An arginine on one of the target's loops marks this site, with the binder's CDR-H3 resting against it. The target is a MORN repeat variant from Saccharopolyspora, and the binder is an antibody Fv.

Target sequence: MNEIRVDEDDTEMDETGRVFYQDEPFTGVTVEKARDGSVVSTYSYFAGYPDGPFKEWRSNDQPREEGTMRDGRPVGILREWHPHGQLATETEFDDHGSLIRKNSWTEDGTPD

Starting design: VH: QVQLVQSGAEVKKPGASVKVSCKASGYISKRNITNWMRQAPGQGLEWMGWIIWDHGKTTYADKFQGRVTFTLDTSISTAYMELSRLRSDDTAVYYCARSLVGIGTFPDYWGQGTLVTVSS VL: DVVMTQSPLSLPVTLGQPASISCRSSQSLLNDWGYTLLHWYLQKPGQSPQLLIYLVSKRASGVPDRFSGSGSGTDFTLKISRVEAEDVGVYYCMQSLQLPLTFGQGTKLEIK

The two are predicted to dock like this:
Amino acid sequence: MNEIRVDEDDTEMDETGRVFYQDEPFTGVTVEKARDGSVVSTYSYFAGYPDGPFKEWRSNDQPREEGTMRDGRPVGILREWHPHGQLATETEFDDHGSLIRKNSWTEDGTPD
Amino acid sequence: QVQLVQSGAEVKKPGASVKVSCKASGYISKRNITNWMRQAPGQGLEWMGWIIWDHGKTTYADKFQGRVTFTLDTSISTAYMELSRLRSDDTAVYYCARSLVGIGTFPDYWGQGTLVTVSS
Amino acid sequence: DVVMTQSPLSLPVTLGQPASISCRSSQSLLNDWGYTLLHWYLQKPGQSPQLLIYLVSKRASGVPDRFSGSGSGTDFTLKISRVEAEDVGVYYCMQSLQLPLTFGQGTKLEIK
């Protein structure tokens, strides 16, 4: 499927959190930008719900979080980073969004 | 696992306000929703509304519109519920509960509850 | 508002015997994506509610397989194949099709 990328500011959210673009449930990727134009998040949607890859960045282009959603729940490996770029957590979810395991590291990279 | 820890029990007089906190830990996302429910002694569960963490979008149940305010402090992963003009029939255990934006958007993890007693 | 009606409201059960709880909604809980937005919670004595079953029939993490949910449209059932002492508490159905979220009145399960 060719993905449709839209500015997050052009989407609307209904009272239940479902995302719409031009009055239709959105399928595609939202892109959120900071004031300086840098991308701070991308989220994939299917029929208005989070589904597929997502990434978030800190305002200085450092990664903050990435993972995959299915029906609005995290699946597979979700990664988070400390502000200086060291991996902070790795959380594994099963196909139903239930947590299997979580590993954490300090800012120095030492297991927590 | 996701964990929600609420502030402690409160005793208030009629006409006062109460503010309950709900600190989240574990997996936290801007797609988090904090639900607020209450349960009067011996009664069932009543949904008061929610706040979607993405941009702080709130929805209040009609019964509480104008008396309740939900806020967030995302820097400490904490949601707040403030209920004003308290009456004796506001005596209840107040719960926060998390949902993720998705199909169903149902509460999956609940805080321990905060007893608010309103008496003269 | 969607009204949720449970029966029975009080359910004394002998240990090891099956139990069945009925929930009826005032309108269909089927959404436009083909999901039925009915969920079950258990509140054990002195505890917070906990998610038991979501989307009619899916067990939450850690919920024993003696719990099962079924139903469609407006009529739903929670079954416990063999009641154990730890199953005592109040069971609630809840709909998330539309706001406000609404719960049934609760069914108090007791060991007789």

All structures and outcomes here are computed predictions, untested by experiment. Binder residues are marked heavy or light, and the rest belong to the target. Numbering runs sequentially along each chain and follows no antibody scheme.

The first step is heavy F106L, in CDR-H3, where the phenylalanine lies against target Arg73. With this edit in place, predicted binding stays about level. The leucine only grazes Arg73, which suggests the ring contributes little here. The start remains the working design.

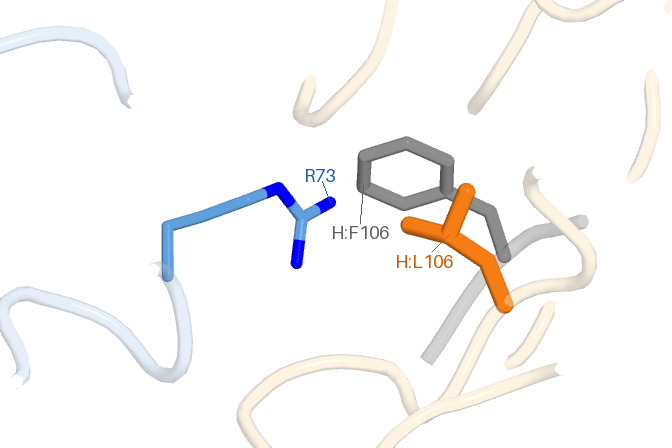
Heavy F106L beside target Arg73, with the old side chain gray, the new one orange and the target blue. The close-ups each come from a single predicted structure, whose polar contacts are dashed; only those that persist from model to model count as bonds in the text.

Step two combines heavy K30F, heavy V101W and light S61Q. The CDR-H1 lysine forms salt bridges with Glu8 and Glu32 and rests on Tyr43, the CDR-H3 valine meets Gly17, and the CDR-L2 serine brushes Ser98. Following these edits, the binder is predicted to bind far more weakly. No reliable bound arrangement emerges, so lost charge pairing and excess bulk are only possible causes. None of the edits is kept.

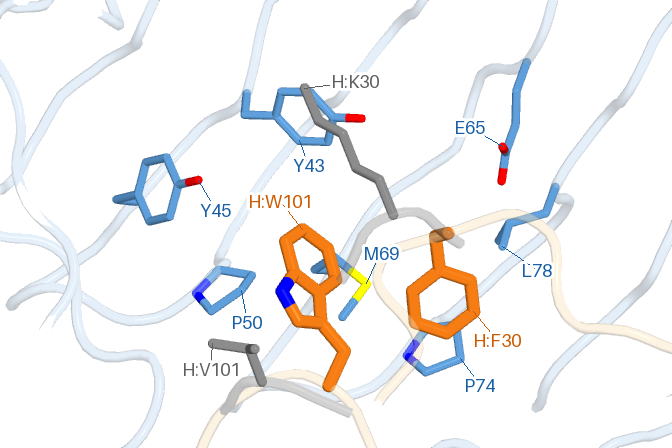
Heavy V101W and K30F, with target residues including Tyr43, Tyr45 and Pro50.

Step three, heavy R31F, replaces a CDR-H1 arginine that hydrogen-bonds to Tyr45. The modelled interface after this edit is plausibly far more stable. The phenylalanine settles among Tyr43, Tyr45, Pro50 and Met69, while heavy Val101 gains contact with Tyr49 and Pro50, and heavy Lys57 with Met13. This largely nonpolar patch probably suits a ring better than a charge, which is costly to take out of water. The edit enters the working design.

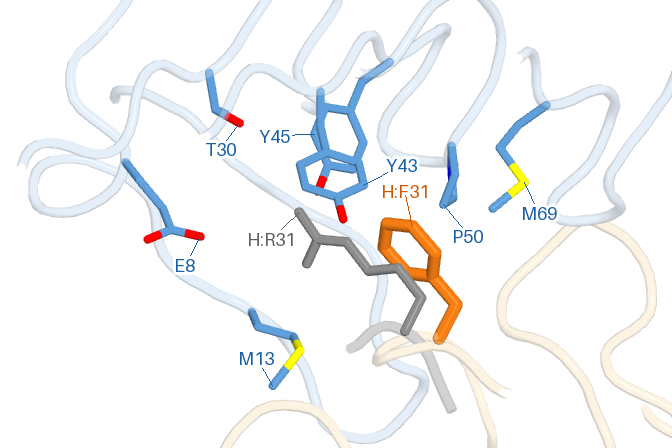
Heavy R31F, with target residues including Tyr43, Tyr45, Pro50 and Met69.

Step four is light D32W, at a CDR-L1 aspartate paired with Arg18. With it, computed binding comes out weaker than for the working design. The tryptophan trades the salt bridge for contact with Ala47, and heavy Val101 loses Pro50. The large ring may disturb how neighbouring loops sit. The aspartate stays.

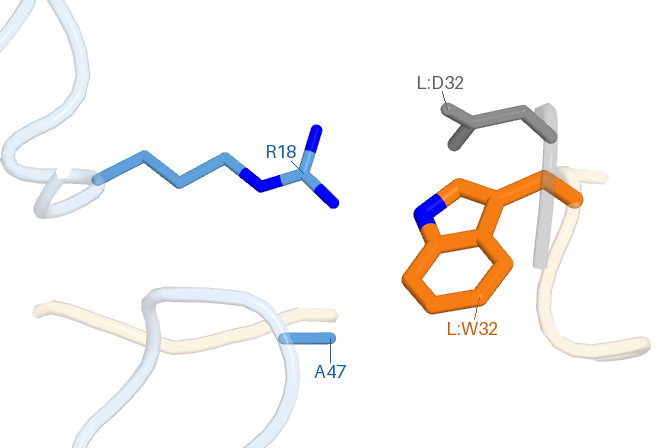
Light D32W with target Arg18 and Ala47.

Step five, heavy V101T, alters the valine now lying against Gly17, Tyr49 and Pro50. With threonine in place, predicted binding falls. It only skims Gly17, Pro50 and Gly72, and other contacts shift around Met13 and Thr16. The two side chains are similar in shape, so the likely cost is a hydroxyl where a methyl group packed. The valine stays.

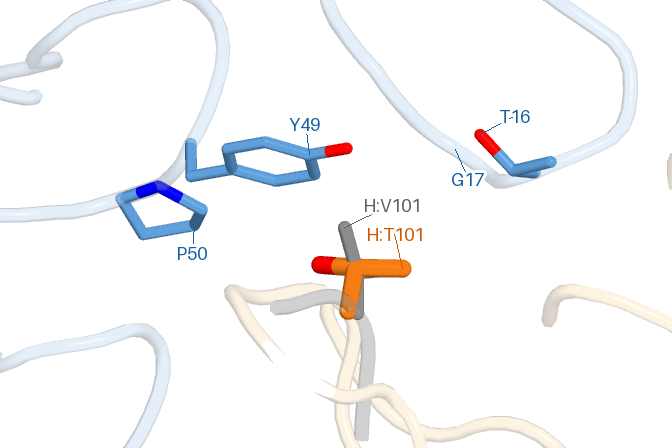
Heavy V101T with target Thr16, Gly17, Tyr49 and Pro50.

Step six combines heavy K30R, heavy F106Y and light W33F. At this point the lysine pairs with Glu8 and rests on Tyr43, the phenylalanine grazes Arg73, and the CDR-L1 tryptophan touches Ala47. Following these edits, the binder is expected to bind more strongly. Heavy Arg30 keeps Tyr43 and bridges to Glu8, Glu32 and Glu56, light Phe33 meets Phe46, Ala47 and Tyr49, and heavy Tyr106 still only grazes Arg73. Heavy Val101 loses Tyr49, and heavy Asp54 nears the like-charged Glu8. Arginine's broad charged group may suit the clustered glutamates, but no edit can be credited alone. All three are carried forward.

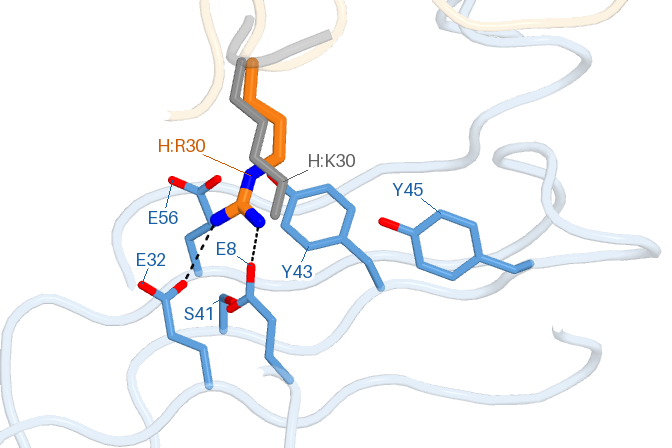
Heavy K30R, with target residues including Glu8, Glu32, Tyr43 and Glu56.

Step seven, light D32Y, again replaces the aspartate paired with Arg18. The modelled interface afterwards is plausibly about as stable as before. The tyrosine finds no lasting contact, and Arg73 loses both a salt bridge to heavy Asp108 and a like-charged neighbour, heavy Arg98. The Arg18 pairing seems dispensable here, so its loss alone may not explain the tryptophan result. The edit is not adopted.

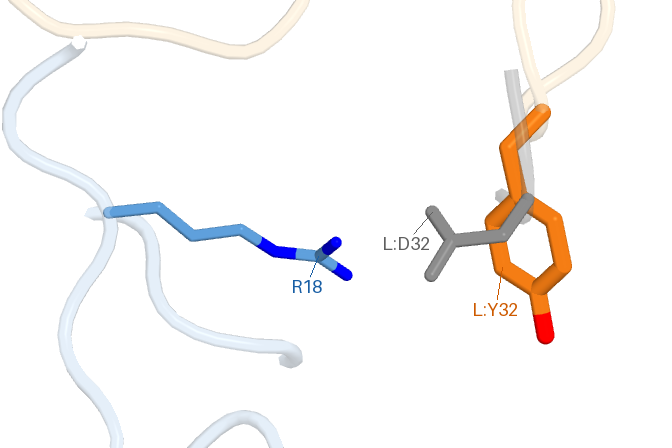
Light D32Y with target Arg18.

Step eight is heavy H55R, at a CDR-H2 histidine that scarcely reaches Glu8. With it, predicted binding comes out stronger than for the working design. The arginine hydrogen-bonds to the backbone and side chain of Thr11 and lies along Met13, its length probably allowing contacts that histidine cannot make. Elsewhere, heavy Arg30 exchanges Glu56 for a hydrogen bond to Ser41, heavy Lys57 gains Asp14, heavy Trp50 loses Thr16, and light Asp32 parts from Arg18. The edit is kept.

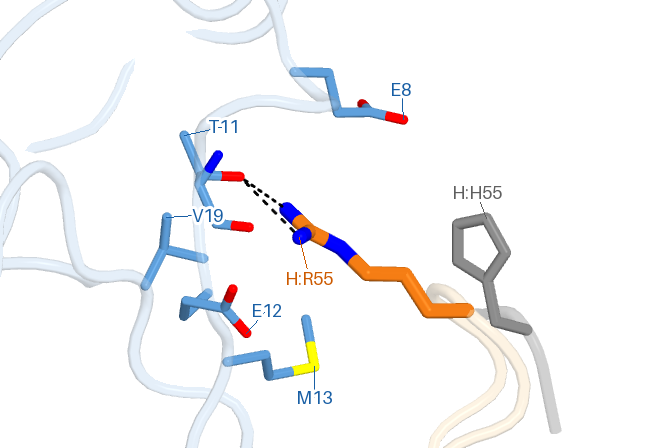
Heavy H55R, with target residues including Glu8, Thr11 and Met13.

Step nine, heavy R98S, changes a CDR-H3 arginine with no persistent target contact. With serine in place, computed binding stays roughly level. The serine makes no steady contact either, consistent with a position that adds little to the interface. The working design is unchanged.

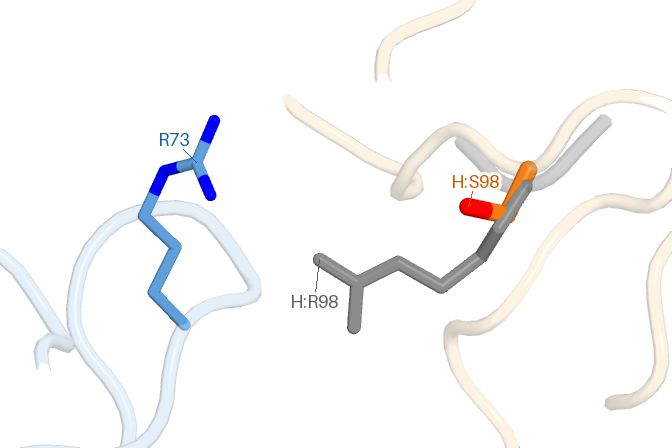
Heavy R98S with target Arg73.

Step ten is heavy Y27F. This CDR-H1 tyrosine hydrogen-bonds to Glu65 and nestles against it, Met69, Pro74, Leu78 and Phe93. Following the edit, the binder is predicted to bind about as strongly as before. Phenylalanine gives up Glu65 but retains the nonpolar contacts, so the ring appears to matter more than the hydroxyl. The tyrosine stays.

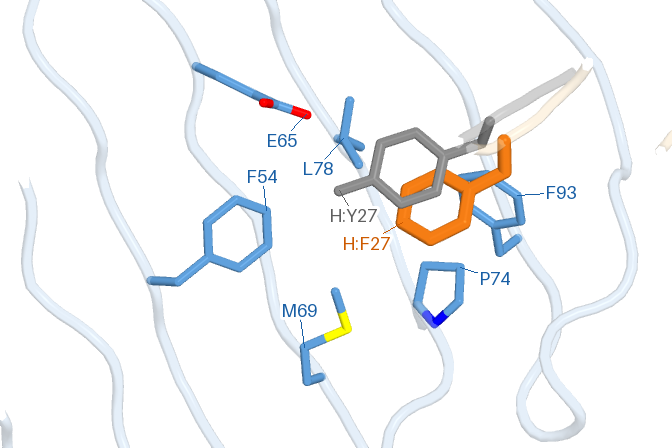
Heavy Y27F, with target residues including Glu65, Pro74, Leu78 and Phe93.

Step eleven combines heavy I52Q, heavy T59H and light L99K. In CDR-H2 the isoleucine rests on Thr16 and the threonine brushes Glu15, while the CDR-L3 leucine lies against Glu15. The modelled interface after these edits is plausibly far less stable. The glutamine hydrogen-bonds to the Glu15 backbone, and the histidine and lysine touch Glu15 much as their predecessors do. Heavy Lys57 gains a bond to the Met13 backbone, and heavy Tyr27 loses its bond to Glu65. These contacts do not readily explain so large a drop, though burying polar groups in place of nonpolar ones may contribute. The set is discarded.

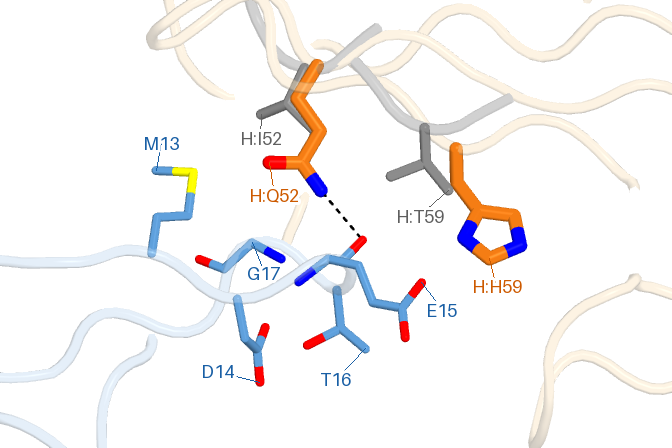
Heavy I52Q and T59H with target Met13 through Gly17.

Step twelve joins heavy Y27F with heavy G102D and light L99E. The tyrosine holds Glu65 and its nonpolar patch, the CDR-H3 glycine skims Tyr49 and Asp71, and the leucine meets Glu15. With these edits, predicted binding comes out far weaker than for the working design. The phenylalanine keeps Pro74, Leu78 and Phe93, and the aspartate pairs with Arg73, but light Glu99 sits near the like-charged Glu15. Since heavy Y27F alone is neutral, repulsion or the loss of glycine's flexibility is the likelier cause. Nothing is carried forward.

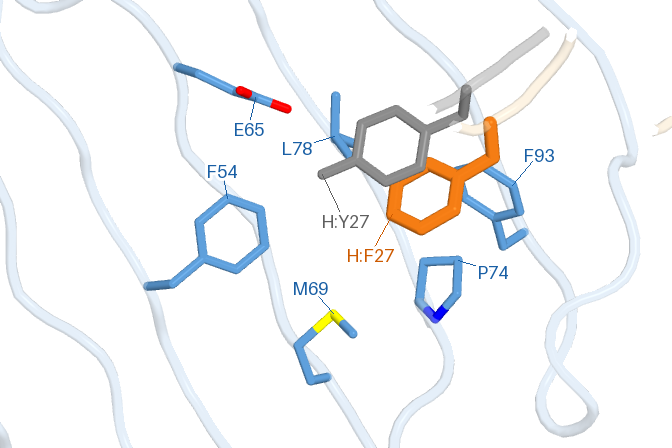
Heavy Y27F, with target residues including Glu65, Met69, Pro74 and Phe93.

Step thirteen combines heavy R30I, V101S and G102I. The arginine engages Glu8, Glu32, Ser41 and Tyr43, the valine covers Gly17 and Pro50, and the glycine lies just within reach of Tyr49 and Asp71. With these in place, computed binding falls steeply. Heavy Ile30 retains only Tyr43, heavy Ser101 makes glancing contacts, and heavy Ile102 meets Gly72. Among other shifts, heavy Leu100 leaves Arg73. Lost salt bridges and looser packing probably contribute, though their shares cannot be separated. The working design stands.

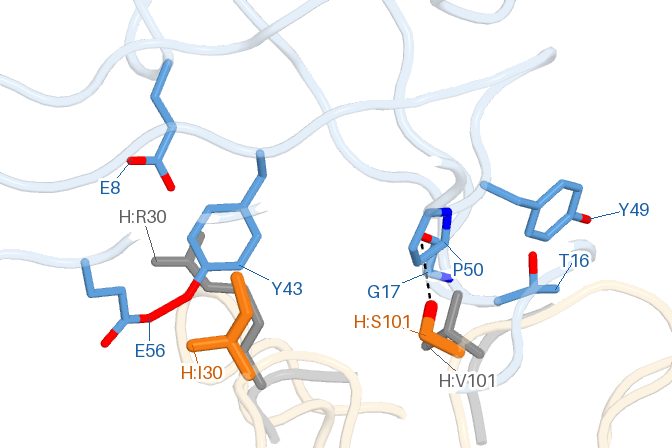
Heavy R30I and V101S, with target residues including Glu8, Gly17, Tyr43 and Pro50.

Step fourteen combines heavy D54V, heavy I103Y and light F33D. The CDR-H2 aspartate touches Met13, the CDR-H3 isoleucine lies on Tyr49 and Asp71 with a backbone hydrogen bond to the latter, and the phenylalanine contacts Arg18, Ala47 and Tyr49. Following these edits, the binder is expected to bind more weakly. The valine and tyrosine keep the same neighbours, but the backbone bond disappears, and light Asp33 pairs with Arg18 while abandoning Ala47 and Tyr49. The new salt bridge may not repay those losses. The edits are dropped.

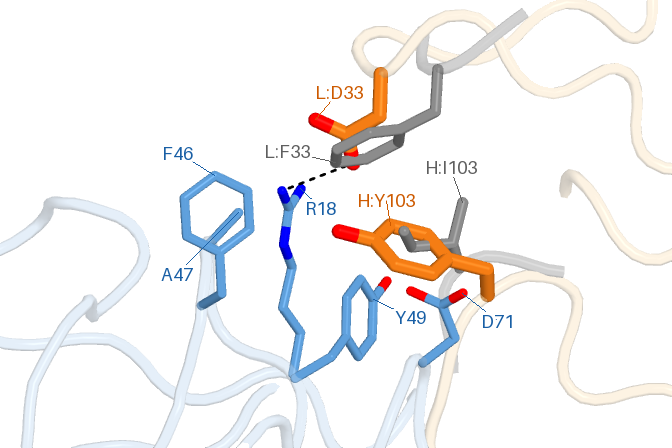
Heavy I103Y and light F33D with target Arg18, Phe46, Ala47, Tyr49 and Asp71.

Step fifteen repeats heavy V101T, with the valine now against Gly17 and Pro50. The modelled interface afterwards is plausibly less stable. Threonine keeps Gly17 but loses Pro50, and heavy Tyr27 loses its bond to Glu65. Despite gains elsewhere at Thr16 and Glu15, a polar group again seems ill suited here. The valine stays.

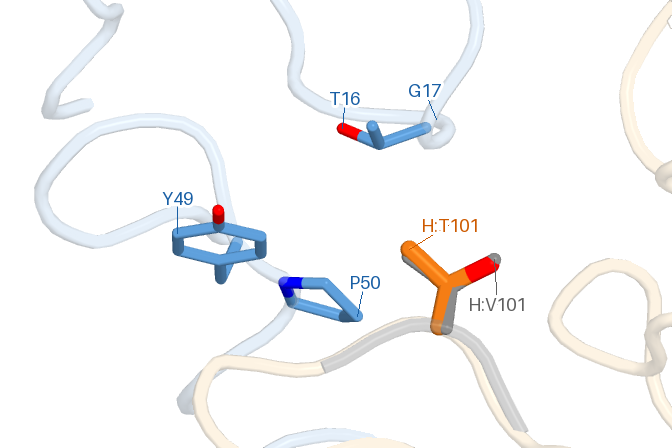
Heavy V101T with target Thr16, Gly17, Tyr49 and Pro50.

Step sixteen, heavy V101F, replaces the same valine over Gly17 and Pro50. With it, predicted binding comes out weaker than for the working design. The ring reaches Thr16, Gly17, Arg18, Tyr49 and Pro50, so lost contact is not the explanation. It may be too bulky for the loop to sit comfortably, and it is not kept.

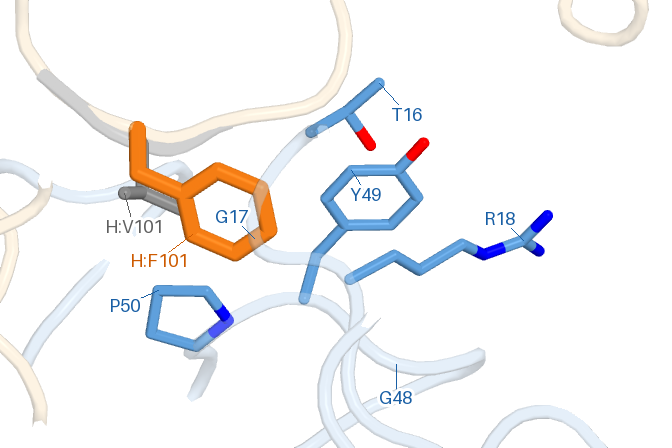
Heavy V101F, with target residues including Gly17, Arg18, Tyr49 and Pro50.

The best design overall is the one from step eight, carrying heavy K30R, R31F, H55R and F106Y with light W33F. It is predicted to bind far more strongly than the start, through a confidently modelled interface.

Final design: VH: QVQLVQSGAEVKKPGASVKVSCKASGYISRFNITNWMRQAPGQGLEWMGWIIWDRGKTTYADKFQGRVTFTLDTSISTAYMELSRLRSDDTAVYYCARSLVGIGTYPDYWGQGTLVTVSS VL: DVVMTQSPLSLPVTLGQPASISCRSSQSLLNDFGYTLLHWYLQKPGQSPQLLIYLVSKRASGVPDRFSGSGSGTDFTLKISRVEAEDVGVYYCMQSLQLPLTFGQGTKLEIK

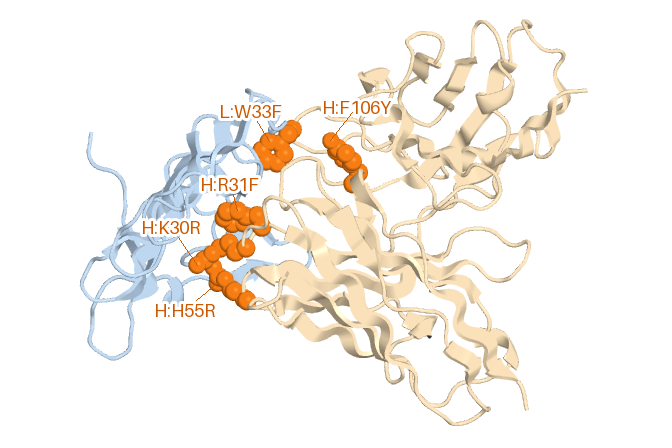
The final complex, with the target pale blue, the binder pale orange and side chains that differ from the start as orange spheres.

Against this target, the predictions favor an interface carried mainly by the heavy chain. The clearest preferences are an aromatic ring at heavy 31, among Tyr43, Tyr45, Pro50 and Met69, and a long hydrogen-bond donor at heavy 55, reaching Thr11. Heavy 101 does best small and nonpolar over Gly17 and Pro50, with valine ahead of both threonine and phenylalanine. Heavy 27 accepts tyrosine or phenylalanine against Pro74, Leu78 and Phe93.

On the less certain evidence of combined edits, the predictions also favor arginine at heavy 30 beside Glu8 and Glu32, glycine at heavy 102, and nonpolar side chains at heavy 52, heavy 103, light 33 and light 99. They argue against tryptophan at light 32, an acid next to Glu15, and giving up snug nonpolar packing for an extra salt bridge or hydrogen bond.